User: What surface does this antibody Fv cover on the Sushi domain of mouse coagulation factor XIII B chain?

The target: QCDFPTVENGRIAQYYYTFKSFYFPMSVDKKLSFFCLAGYATESGKQEEQIRCTAEGWSPNPRCY

The starting design: VH: EVQLLESGGGLVQPGGSLRLSCAASGFTIEDDDMMWVRQAPGKGLEWVSSIYSVGGKTFYADTVKGRFTISRDNSKNTLYLQMNSLRAEDTAVYYCARLEIGPLGFYLYWGQGTLVTVSS VL: QSALTQPASVSGSPGQSITISCTGTSSDVGKLLYVSWYQQHPGKAPKLMIYDVSNRASGVSNRFSGSKSGNTASLTISGLQAEDEADYYCSSLTRDLKLVFGTGTKVTVL

Modelled complex:
């Protein structure tokens, strides 16, 4: 299971903040998109990327630079 | 390209049963939240039932609770609505819909609809 | 049961602006969470116009705008055109994840 992710310099959809207890923790293999705050980007230079729940947690770790 | 295609509608007598299907393509139905919405002839939209990706949790409108069952078959990428104990007021076009969750909110992506007529 | 109330009809002349209201009438929809607006032409499936109160869906004309004040959301169509003649529905989500649609508004272009 994967808990609500902490996204460094970013966030996930506002919908999940509103309904956090309903959706989290998520099962392994569930996917989620994260979005970078203004002025930040993912490692690949995008504003948005997908993460997947693994047995070790969210992968890749959601970060914005 | 995301597509939702409903089938299984038709004419049925009151008290009868019908199973609607919604074949999904362009996405994996297991990962998304799905619902049925209906519209009686000349009337407005009415939410019927939802099935959520989290634990397969299901919700029903009071008007159909106990009579309708939403389900999905992930191996066929298909959503179902089993309708039992049908009544004349269940006559409607039934739409399959996918809940789209974006950064700022959510909305529905709609199929084409399938007509169910409940009449003697 | 929970409902969103809309006027049954609204009309305007080509080029005018019209506004459609959508009002929550119970405690479980009174805050109007995640308001969306759908346009429906006869015989067609609904089409998303506005989501999360004020965001236009991709490809939707900037003549369509949305807003919210208190328990009332509004859809405004500026520069009214013949193709805008359709039924319009708002929707919102209750706190217990039940979807609610408005009663529907028929827009007539005179």

Model: It covers a largely aromatic, helical patch formed by target Y15, Y16, T18, F19, F22 and Y23, along with nearby Q14, K30 and F35. Numbering runs sequentially along each chain, and binder residues are marked VH or VL. All structures and outcomes here are computed, and none is confirmed by experiment.

User: Each step is compared with the incumbent, the best design so far. What does VH D33Y+S53L+L99M do?

Model: It is predicted to be harmful, so the starting design stays. VH M99 settles against target Y15, but VH Y33 gives up aspartate's hydrogen bond to target Y23, and VH L53 makes no lasting contact. The backbone hydrogen bond from VH P103 to target Q14 also disappears. The lost bonds may outweigh the new contacts, though no substitution is isolated.

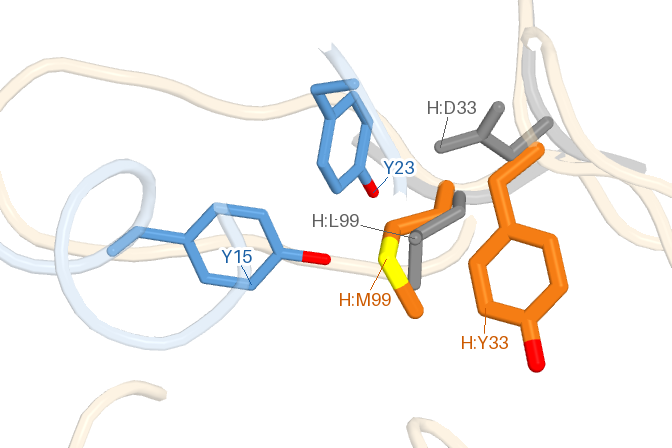
VH D33Y+L99M by target Y15 and Y23, with the old binder laid onto the new pose, old side chains gray, new ones orange and target residues blue. Only one of the repeated predictions is pictured each time, with dashes for its possible hydrogen bonds; the description keeps to bonds found in a majority of the models.

User: What about VH L99S+P103G+F106M?

Model: That is a large predicted loss, and it is dropped. The model cannot place this variant reliably, so its contacts are unknown. In the incumbent, VH P103 rests on target F35 and VH F106 on target Y15. Removing both rings and shrinking VH L99 plausibly leaves CDR-H3 too flexible and short of nonpolar surface.

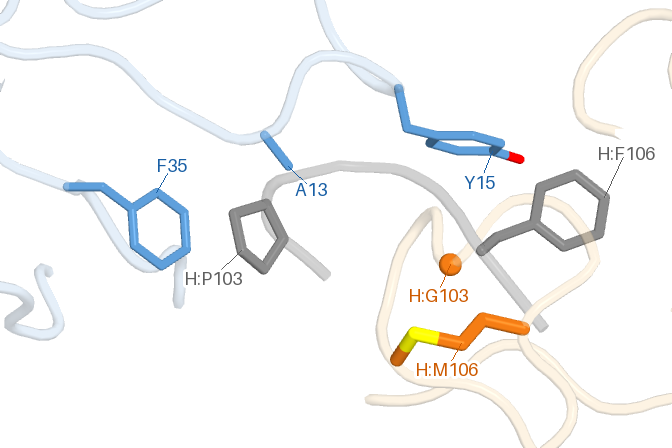
VH P103G+F106M laid onto the earlier design's pose, with target A13, Y15 and F35.

User: And VH S53W+VL L97F?

Model: The pair is predicted to be harmless but no improvement, so the incumbent stands. Where serine only grazes target K30, VH W53 reaches target Y23, M26 and K30. VL F97 lies against target F19 and F22, as leucine does. Both rings fit, but the added contact brings no evident benefit.

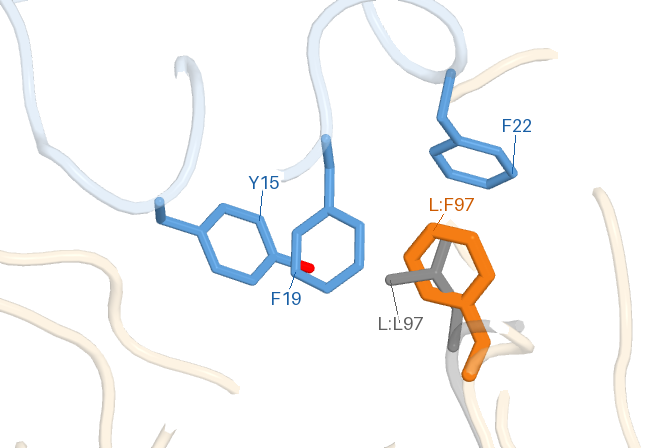
VL L97F beside target Y15, F19 and F22.

User: How does VH L99M+P103L+VL V35L fare?

Model: It is more likely to bind, by the model, and becomes the incumbent. VH M99 presses against target Y15, which leucine only brushes. VH L103 keeps proline's contact with target F35 and extends to target R11, whose long side chain offers some nonpolar surface. VL 35 stays off the target. Fuller packing by CDR-H3 is a reasonable explanation, but the credit belongs to the set.

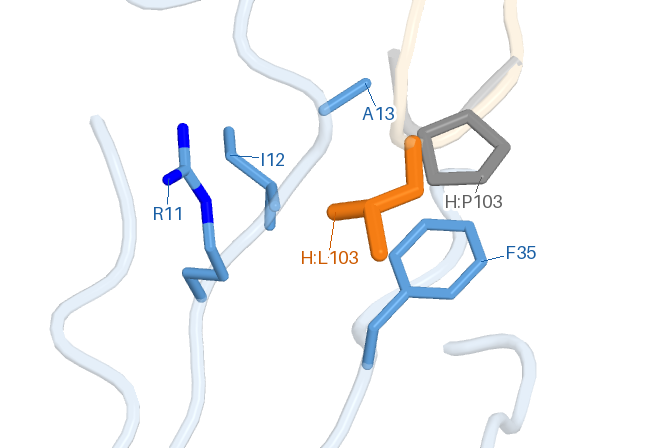
VH P103L among target R11, I12, A13 and F35.

User: What happens with VH G102E alone?

Model: A predicted gain, and it is carried forward. Glycine and glutamate both just skim target A13, so the contacts do not explain the result. Replacing glycine might restrict the loop's flexibility, but that is conjecture.

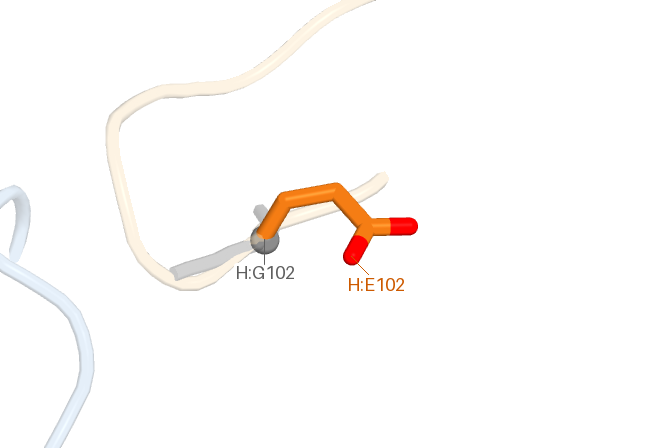
VH G102E, with no target residue near enough to be drawn.

User: What does VH E30H+F106P+VL Y34R do?

Model: The model makes it less likely to bind, and it is set aside. VL Y34 lies against target Y15, T18 and F19, hydrogen bonding to T18 and the backbone of Q14 and Y15. Arginine manages only a contact with Q14. VH H30 loses a backbone hydrogen bond to target K30, while VH P106 still meets target Y15. VH L103 also loses target R11 and the backbone bond it makes to Q14 in the incumbent. The tyrosine's removal is a likely contributor.

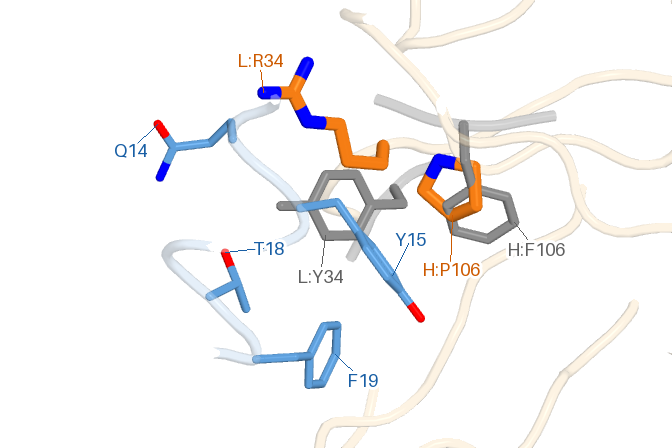
VL Y34R+VH F106P with target Q14, Y15, T18 and F19.

User: How about VH S53T?

Model: No real change is predicted, and serine stays. Both residues make a backbone hydrogen bond to target K30. VH D31 gains a salt bridge with target K31, while VH E30 loses its bond to K30 and VH D33 eases away from target Y23. These shifts may roughly cancel.

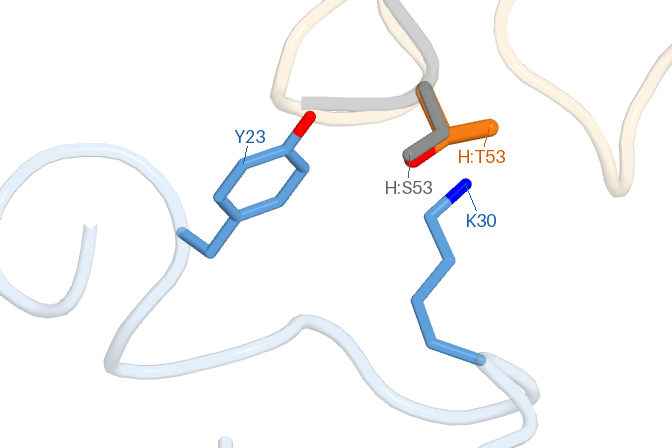
VH S53T near target Y23 and K30.

User: And VH E102L+L104R+VL D96S?

Model: The combination is predicted to be neutral and is not kept. VH 102 still only skims target A13, and VL 96 remains out of contact. VH R104 replaces a leucine that grazes target Q14 and brings a positive charge near target R11, with no net penalty apparent. The earlier gain at VH 102 may therefore not require an acidic side chain.

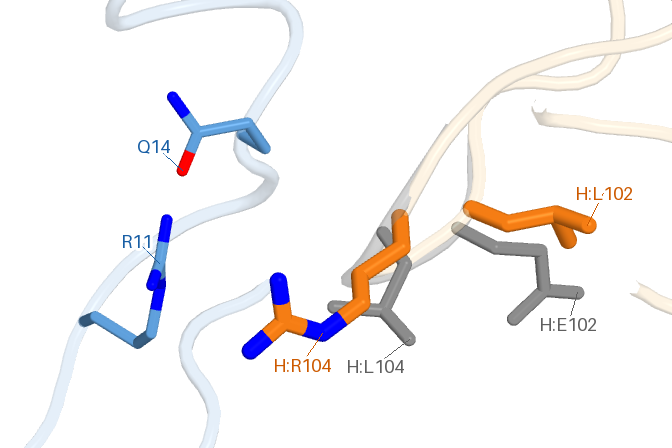
VH E102L+L104R with target R11 and Q14.

User: What comes of VH S53A+VL R95Y?

Model: It is about as likely to bind as the incumbent, by the model, so nothing changes. VH A53 loses the backbone hydrogen bond to target K30, while VL Y95 leans on target T18, which arginine hardly reaches. Either the effects offset each other or neither matters much.

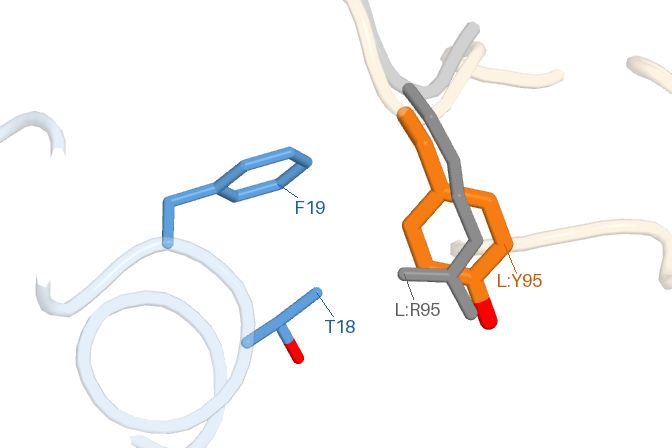
VL R95Y next to target T18 and F19.

User: What about VH L103G?

Model: It is predicted to be very harmful, and leucine is retained. Glycine loses the packing against target R11 and F35 as well as the backbone hydrogen bond to Q14. Farther off, VH E30 loses its bond to target K30 and VH D33 its packing against Y23. As the only substitution, it shows this position's weight in the model: the side chain probably both covers the target and holds the backbone in place.

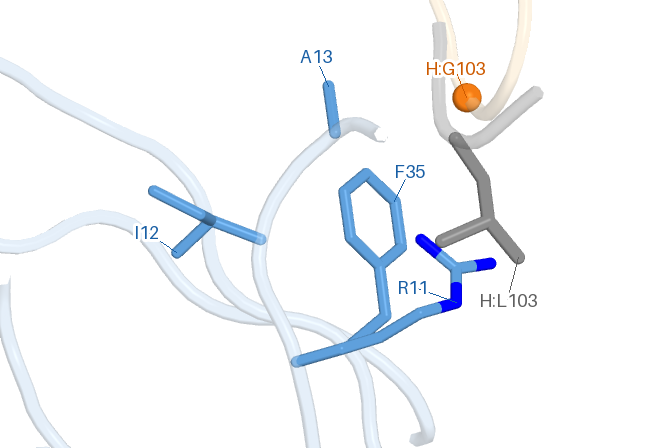
VH L103G among target R11, I12, A13 and F35.

User: How does VH D31E+L103T compare?

Model: It comes out as a predicted loss, leaving the incumbent in place. The longer VH E31 forms a salt bridge with target K31, which aspartate only approaches. VH T103 keeps the backbone bond to target Q14 but no longer covers R11 or F35. Threonine may be too short and polar for that site, and the salt bridge does not rescue the pair.

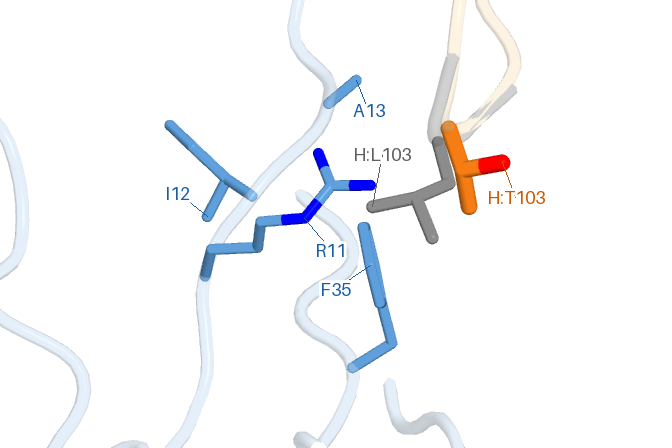
VH L103T with target R11, I12, A13 and F35.

User: What does VH D33W+L103F+F106Y give?

Model: This set is less likely to bind, by the model, and is discarded. VH F103 covers target R11 and F35 but lacks the backbone bond to Q14. VH W33 still hydrogen bonds to target Y23, with its packing moved to F22, and VH Y106 stays against target Y15. The backbone bonds from VH E30 and S53 to target K30 go, though S53 finds another hydrogen bond there. The bulkier side chains may displace the loops.

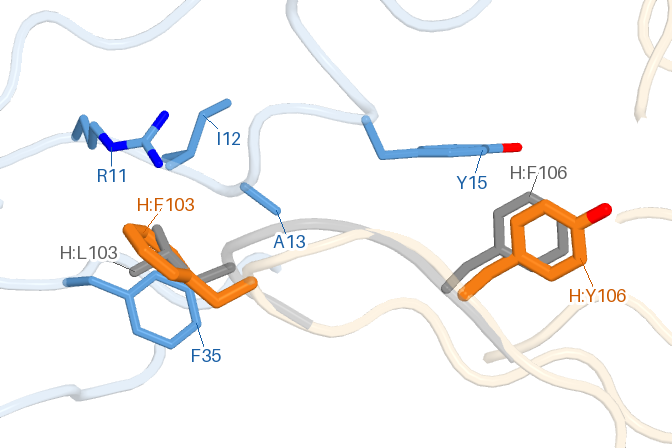
VH L103F+F106Y with target R11, I12, A13, Y15 and F35.

User: And VH Y52F+VL N55I?

Model: The pair is predicted to be helpful and becomes the incumbent. VH F52 keeps tyrosine's contact with target F22 but loses the one with Y23, and VL 55 is away from the target before and after. Shedding a hydroxyl could suit a nonpolar neighbor like F22, but the contacts give no clear reason, and either substitution could be responsible.

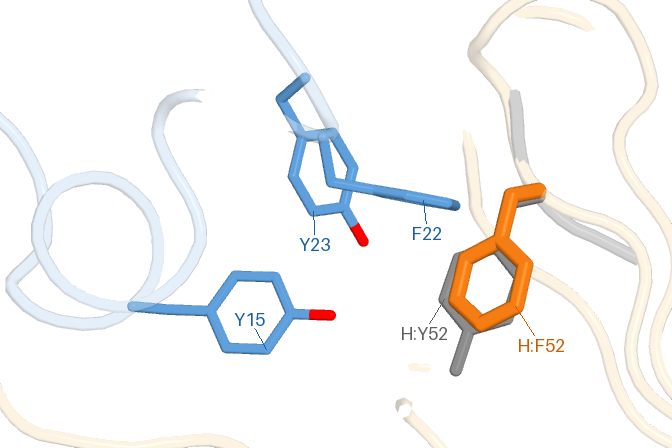
VH Y52F beside target Y15, F22 and Y23.

User: What is the effect of VH K57P+L103Q+VL L97M?

Model: A loss is predicted, so it is not adopted. VH P57 gives up most of lysine's contact with target F22. VH Q103 holds target F35 and the backbone bond to Q14 but loses R11, while VL M97 preserves leucine's contacts with target F19 and F22. Thinner coverage of F22 and R11 may be the cost.

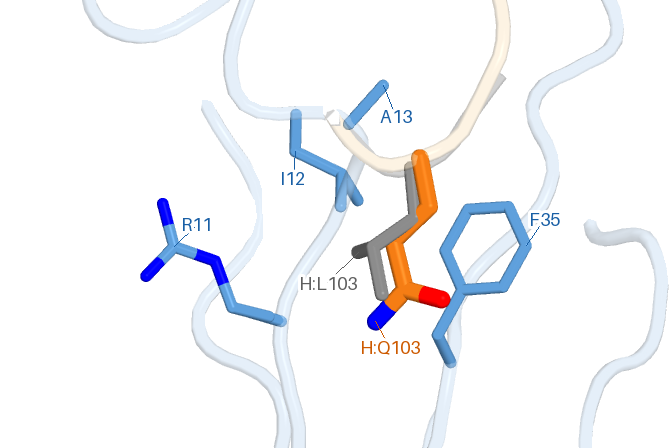
VH L103Q among target R11, I12, A13 and F35.

User: How about VH V54A?

Model: It is predicted to be harmless, with nothing gained, and valine stays. Alanine still touches target F22 and Y23, which suggests that a small nonpolar side chain is enough here.

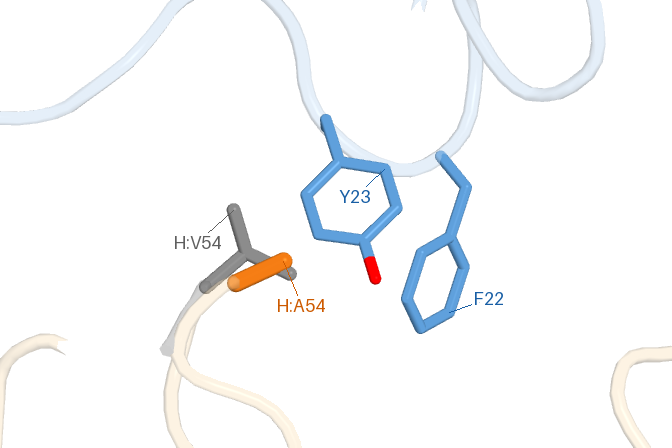
VH V54A against target F22 and Y23.

User: What does VH V54L+VL Y34E do?

Model: The model predicts it to be harmful, and the incumbent holds. VH L54 keeps target Y23 but loses F22. VL E34 retains only target Y15, giving up the hydrogen bonds to Q14 and T18 and the packing against T18 and F19. Neither charged replacement reproduces what tyrosine's ring and hydroxyl do, although both come with other substitutions.

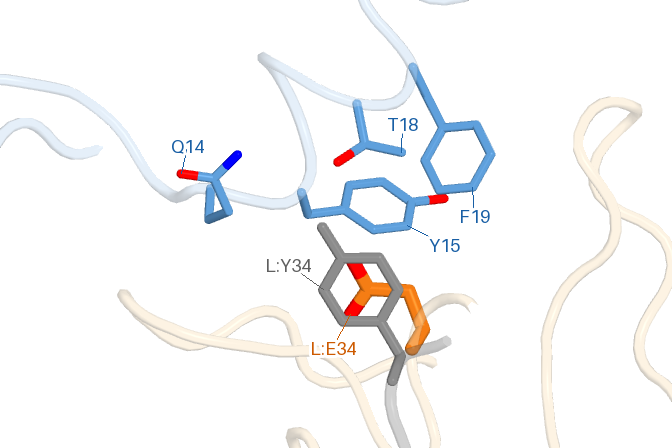
VL Y34E with target Q14, Y15, T18 and F19.

User: Which design is best overall?

Model: The one carrying VH Y52F+L99M+G102E+P103L and VL V35L+N55I. It is a large predicted gain over the start, and the model is confident in its interface.

Its sequence: VH: EVQLLESGGGLVQPGGSLRLSCAASGFTIEDDDMMWVRQAPGKGLEWVSSIFSVGGKTFYADTVKGRFTISRDNSKNTLYLQMNSLRAEDTAVYYCARMEIELLGFYLYWGQGTLVTVSS VL: QSALTQPASVSGSPGQSITISCTGTSSDVGKLLYLSWYQQHPGKAPKLMIYDVSIRASGVSNRFSGSKSGNTASLTISGLQAEDEADYYCSSLTRDLKLVFGTGTKVTVL

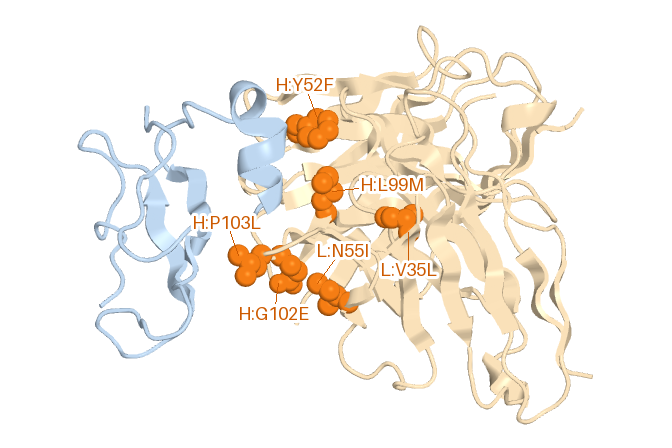
The whole final complex, with the target pale blue, the binder pale orange and side chains that differ from the start as orange spheres.

User: What does this target want from a binder?

Model: The predictions favor nonpolar cover for its aromatic patch, edged with hydrogen bonds. VH M99, I101 and F106 and VL L93 surround target Y15, while VH F52, V54, K57 and F59 and VL L97 cover target F22. The clearest preference is at VH 103, where leucine spans target R11 and F35 while its backbone bonds to Q14. Tyrosine appears best at VL 34, joining ring contacts with hydrogen bonds, and aspartate at VH 33 supplies a compact partner for target Y23.

The model tolerates varied residues at VH 53, alanine at VH 54 and phenylalanine at VL 97. It disfavors glycine at VH 103 strongly, and glycine at VH 102 as well. With less certainty, since they appear only in combinations, it argues against polar or aromatic side chains at VH 103, charged ones at VL 34 and bulky rings at VH 33.